Target, a condensation domain-containing protein from Actinomycetes: DASTYNMPVVLRLDGVLDRGALVAALGDVVGRHESLRTVFPEGADGVPFQEVRPVGVGVVDVVVESATEESLAGLVAGFAGRGFDLTCELPLRAALFELAADSHVLVVVLHHIAGDGWSMAP

Starting minibinder: QKLLEIEIDGDKVRYTLENPDGTYTIIEHDKETKILTIWFYEGDNFIKLILPIDPGIKVEALAVPYKQ

Modelled complex:
């Protein structure tokens, strides 16, 4: 089950949020951690190998969408429960659901593989 | 996901959650520094995310059911 390895964080954020700063910060985090920039494509022999992608803007998947209180539970569950295709996806994704100008829900999902063997992580 | 603890220490609010695979997440909003920190723990190892969140924003961590 692909979702078994997901580590979600769901945060309700009530107040005036600087969405641009938040998205930028998520990008910066990915840039600082090689494991968050690592994908596992299949080699010619069908065996996965590690490929560390370069630091750059736009490599993290951050979805910004409108939501309602009625749609929110389904959107969060779907986003948090979706498996990762590690052959081509980074092991971190985020969604920012806007309910109102001053009401948001942030979902950050980390694939457990990004944490395997980590020590002394910044 | 189970919410294990909510801890309030002055200008800091900290949430501790346990994931079904035995890993943990800790979220702390420090209103003095305007920093929200997320730790993803596996045993003694962690990944730390630092996000700028103004102190006027109310932050609440929610537990997510995993098996959808």

All structures and binding effects here are model predictions, and experiments might show otherwise.

## Candidate 1

The binder received N45E, F46Y and L51I, all in strand 5. N45 and F46 had no steady contacts, while L51 lay against target helix residues L22, A25 and L26. Predicted affinity was maintained, and the starting design stayed. All three new side chains only grazed the target.

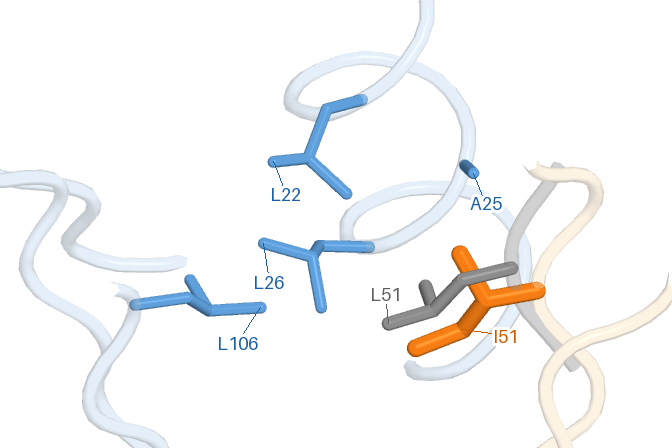
L51I beside target L22, A25 and L26, with the old side chain gray, the new one orange and target residues blue. Dashes in these pictures mark polar contacts in a single prediction; only those that persist from model to model count as bonds in the text.

## Candidate 2

N45R and F46Y came with I47M, whose isoleucine had rested on target A114. The predicted effect on binding was an improvement, making this the best design so far. R45 hydrogen-bonded to the target's G115 backbone, Y46 formed a backbone bond with target S119, and M47 reached target L36, L110 and W118. Together they probably secured the target's W118–A121 loop.

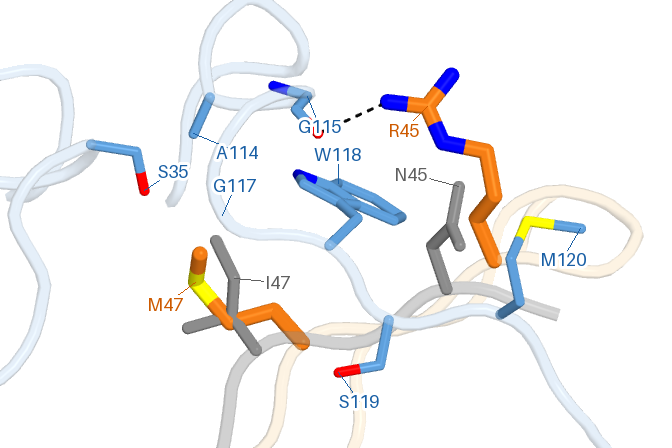
I47M and N45R near target G115, W118 and M120.

## Candidate 3

M47S, E60A, A61L and L62Q followed. M47 had lain against target L36, L110 and W118; A61 had brushed the target strand, where E60 and L62 made backbone bonds to R12 and V10. In silico, affinity fell sharply. Those bonds survived, but S47 gave up target L36 and L110, so lost hydrophobic packing may have contributed.

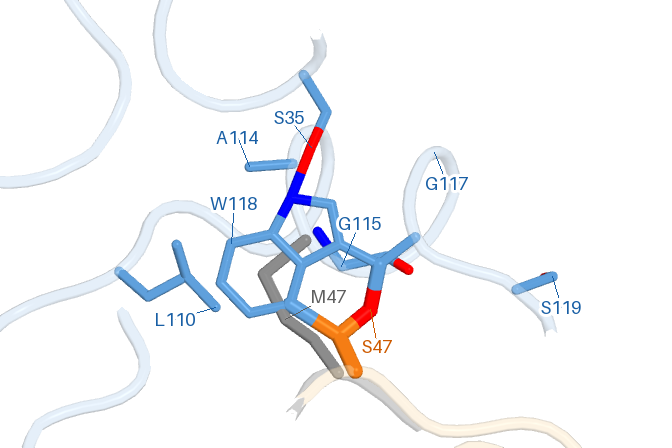
M47S near target L110, G115 and W118.

## Candidate 4

R45Y, V59T and L62I altered residues touching the target's G115 and W118, L13, and V10, respectively. The modelled hold loosened. Y45 still met W118 but lacked the G115 bond, while T59 and I62 kept their partners. Burying threonine's hydroxyl against leucine may have been costly.

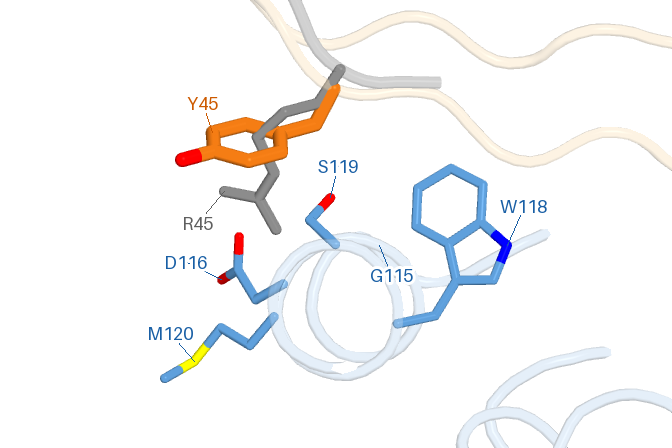
R45Y near target G115, W118 and S119.

## Candidate 5

D44L, Y46H and K58F replaced residues backbone-bonded to target A121, S119 and D14, respectively. The model suggested a worse binder. F58 kept its bond, but L44 and H46 lost theirs, so a looser grip on the S119–A121 stretch was the likely cause.

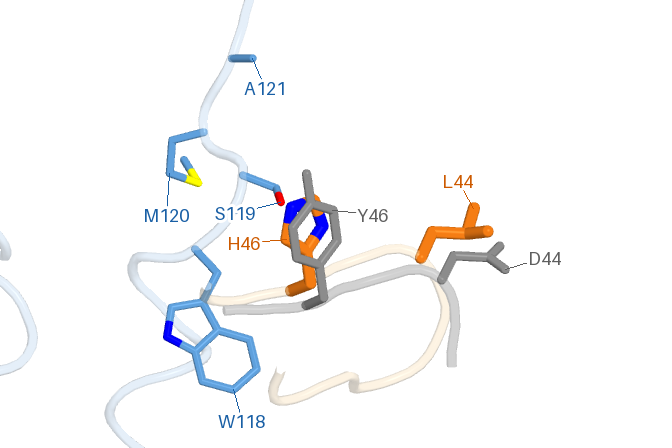
Y46H and D44L beside target S119, M120 and A121.

## Candidate 6

Next came I57A, E60L and L62V. I57 had nestled against target L13 and G15–L17, and E60 and L62 had paired with target R12 and V10. This was a far weaker predicted binder than the best design so far. L60 stayed paired, but A57 and V62 merely skimmed the target, suggesting that shorter side chains left both ends of strand 6 poorly anchored.

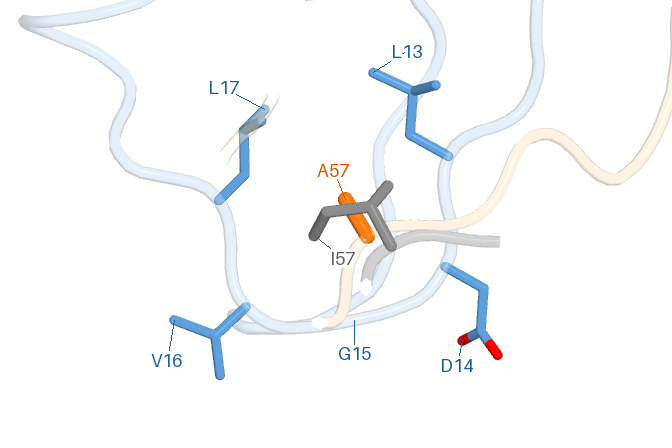
I57A beside target L13, G15 and L17.

## Candidate 7

This candidate combined R45E, K48E, L49F and P52L. R45 had bonded to target G115, K48 had brushed target H33, and L49 and P52 had touched target V29 and A25. Computed affinity held level, and candidate 2 stayed. E45 lost the G115 bond and L52 lost contact, while E48 gained a backbone bond to H33 and F49 added target L36 and L92. Gains may have offset losses.

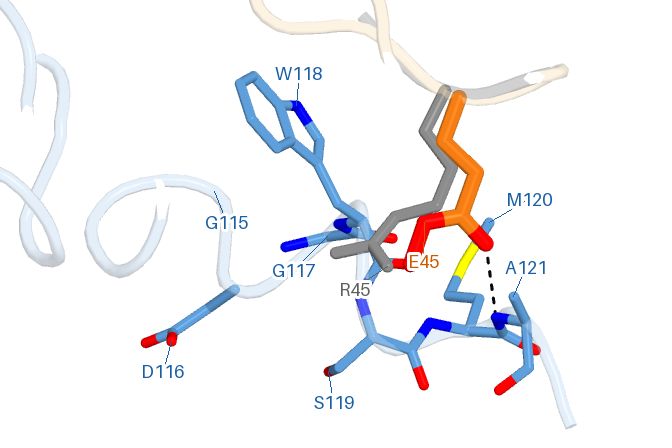
R45E near target G115, W118 and M120.

## Candidate 8

The changes were E5S, T25V, L49W and I53L. E5 had no steady partner, T25 and L49 had packed against target V9 and V29, and I53 had grazed target L22. Predicted binding improved, and this became the best design so far. W49 spanned target V29, L36, L92 and V108, while the other new residues touched little. The large indole plausibly filled this hydrophobic patch, though it was never tested alone.

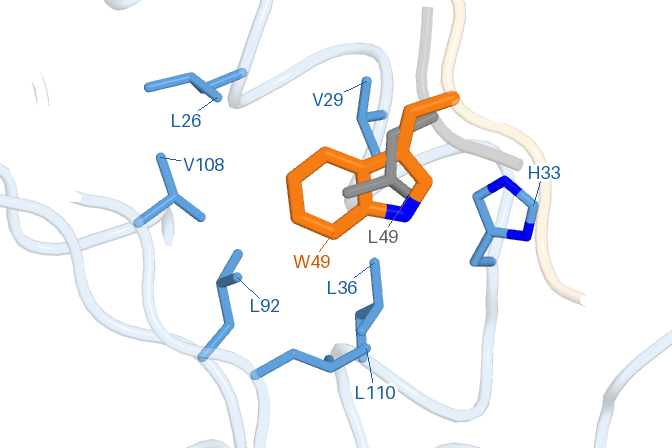
L49W among target V29, L36, L92 and V108.

## Candidate 9

I27T came with E60M and A61Q. I27 had covered target V9 and L11, E60 had paired with target R12, and A61 had made only glancing contact. In silico, affinity dropped. T27 lost V9, M60 kept its backbone bond, and Q61 met L11. Polar groups beside that leucine, or lost negative charge near R12, might explain it.

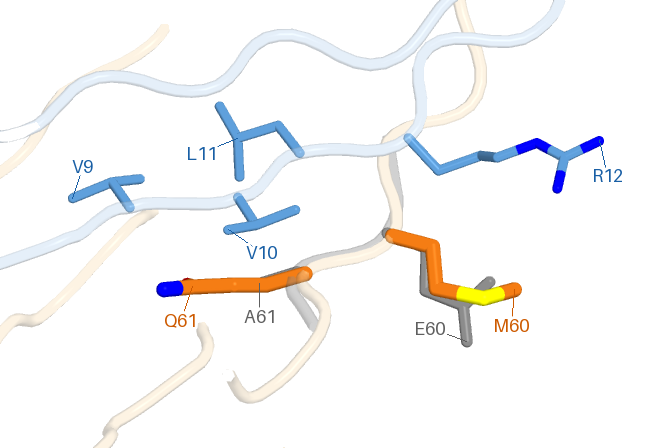
E60M and A61Q beside target V10, L11 and R12.

## Candidate 10

Q1M, F40Y, Y46P and L53R came together. Q1 had bonded to target P8, F40 had sat among target M7, V9, L110 and W118, Y46 had paired with target S119, and L53 had grazed target L13 and L22. The modelled hold loosened greatly, leaving no reliable pose. Proline lacks the backbone NH used in strand pairing, and tyrosine's hydroxyl may have suited the greasy pocket poorly.

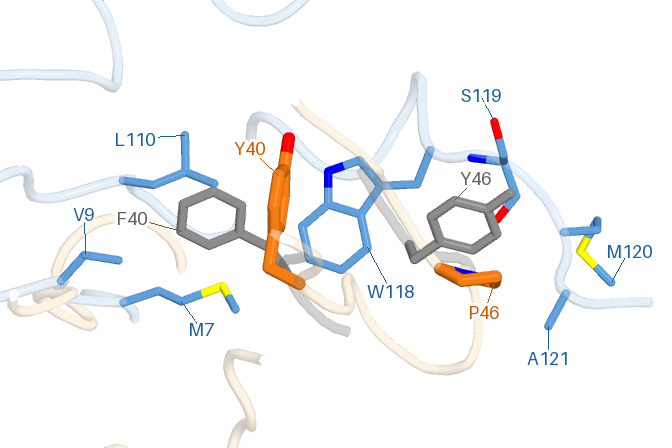
F40Y and Y46P overlaid on the earlier design's pose, near target M7, W118 and S119.

## Candidate 11

D21S, E42Y, P52F and L62Q were tried. D21 and P52 had been marginal contacts, E42 had hydrogen-bonded to target H112, and L62 had paired with target V10. The prediction was a much worse binder. Y42 packed against H112 without that bond, and binder D44 and R45 lost their bonds to target A121 and G115. The bulky ring may have disturbed this corner.

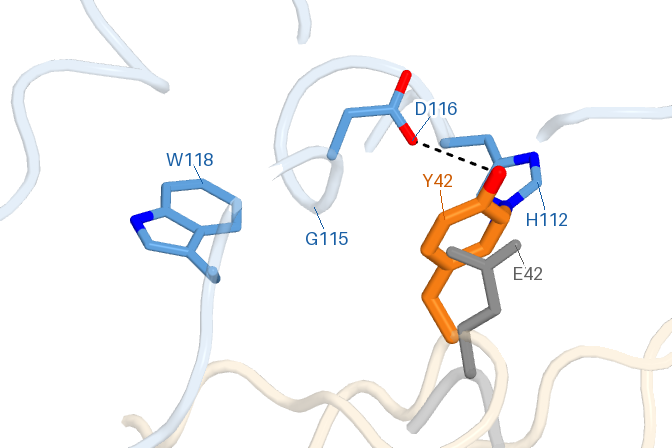
E42Y near target H112, G115 and D116.

## Candidate 12

L36F, I38L and F40L in strand 4 accompanied E60L. Binder L36 had brushed target L11, I38 and F40 had shared target V9, and E60 had paired with target R12. Predicted binding was far weaker, and no dependable pose emerged. Strand 4 stayed hydrophobic, so side-chain shape may have mattered, although E60L could also have contributed.

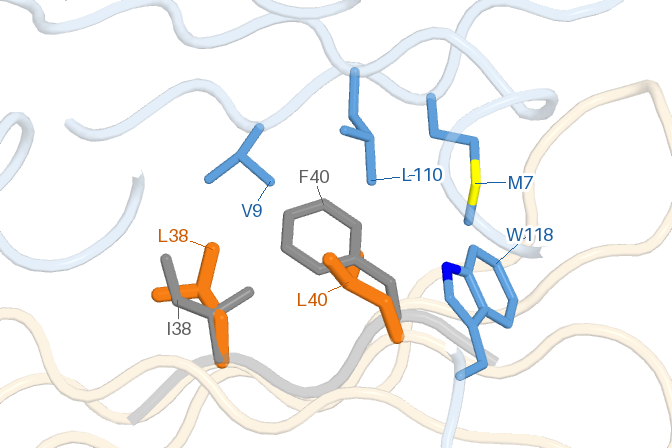
F40L and I38L overlaid on the earlier design's pose, near target M7, V9 and L110.

## Candidate 13

R45F, L53V and E60N replaced residues that had bonded to the target's G115 and D116 backbone, grazed its L13 and L22, and paired with its R12, respectively. Predicted affinity decreased. F45 packed against target W118 and M120 without hydrogen bonds, V53 lost contact, and N60 stayed paired. Since R45E had been tolerated, aromatic bulk or losing E60 seemed likelier causes than the missing bonds alone.

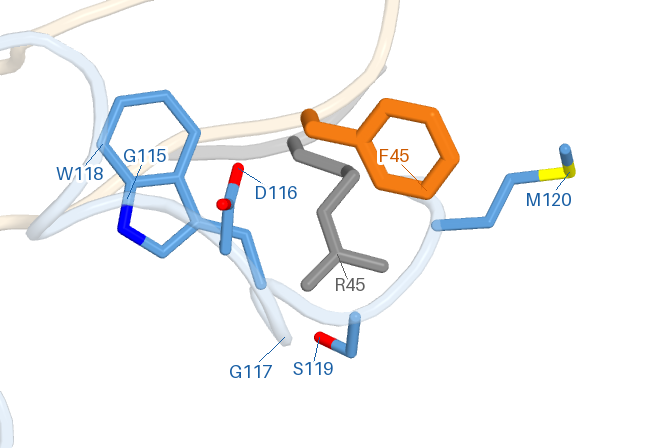
R45F near target G115, D116 and W118.

## Candidate 14

K12V, Y24R and D54S came next. K12 had no steady contact, Y24 had skimmed target M7, and D54 had touched target L17 and D18. The computed effect was neutral, and candidate 8 stayed. S54 kept the bond to D18's backbone, shedding both packing and a like-charge pairing, which perhaps cancelled out.

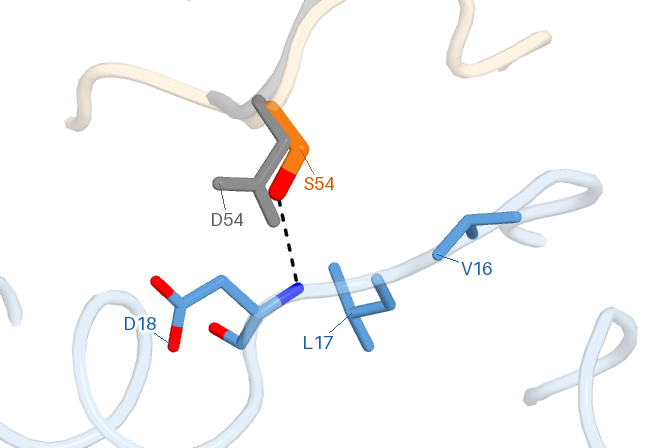
D54S beside target L17 and D18.

## Candidate 15

D54S returned with I27V and Y41R. I27 had covered target V9 and L11, and Y41 had brushed target M7 and W118. In silico, affinity was essentially unaltered, so nothing was carried forward. S54 again bonded to target D18, R41 lost contact, and V27 kept only L11. Binder V25 picked up V9, possibly compensating.

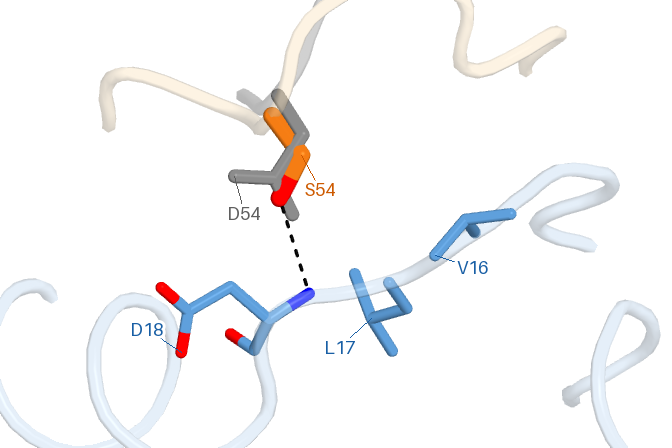
D54S near target V16, L17 and D18.

## Candidate 16

T23I, I27L, D44P and L62I altered residues touching the target's M7 and H112, V9 and L11, A121, and V10, respectively. The modelled hold loosened. Most partners remained, though L27 and binder I38 lost V9, and binder E42 lost its packing against H112. These shifts did not single out a cause.

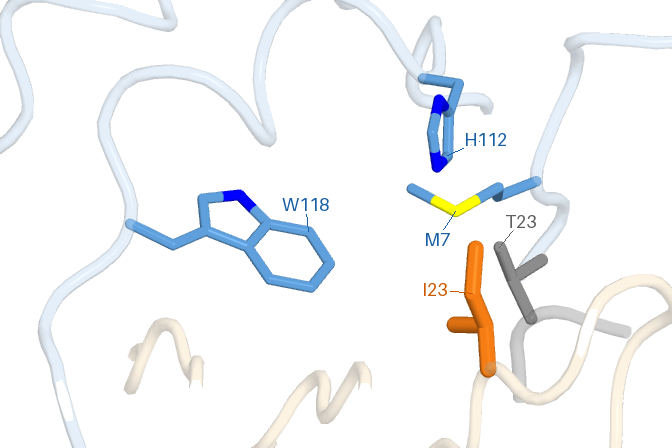
T23I near target M7, H112 and W118.

## What the target wanted

Candidate 8 was the best overall, carrying N45R, F46Y and I47M from candidate 2, plus E5S, T25V, L49W and I53L.

Final sequence: QKLLSIEIDGDKVRYTLENPDGTYVIIEHDKETKILTIWFYEGDRYMKWILPLDPGIKVEALAVPYKQ

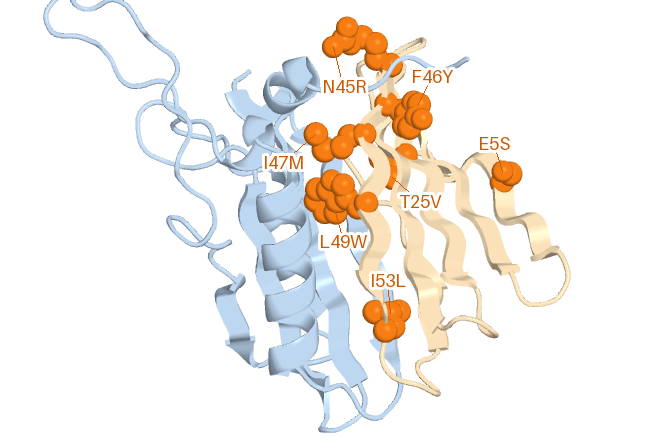
The final complex, with the target pale blue, the binder pale orange and side chains changed from the start as orange spheres.

The predictions favored a hydrophobic binder face: I38 and F40 over target V9, a long M47 beside target W118, a large W49 against target V29, L36, L92 and V108, and a bulky I57 at the target's G15–L17 loop. Backbone bonds flanked it, joining binder D44 and Y46 to target A121 and S119, and binder K58, E60 and L62 to target D14, R12 and V10. Glutamate at binder position 42 and arginine at 45 added hydrogen bonds to target H112 and G115.

The predictions disfavored shrinking binder residues 47 or 57, aromatics at 42 or 45, and replacing F40, D44 or Y46. Every candidate that replaced E60 or L62 also fared worse, even with backbone pairing intact. Because changes always came in groups, these preferences remained inferences.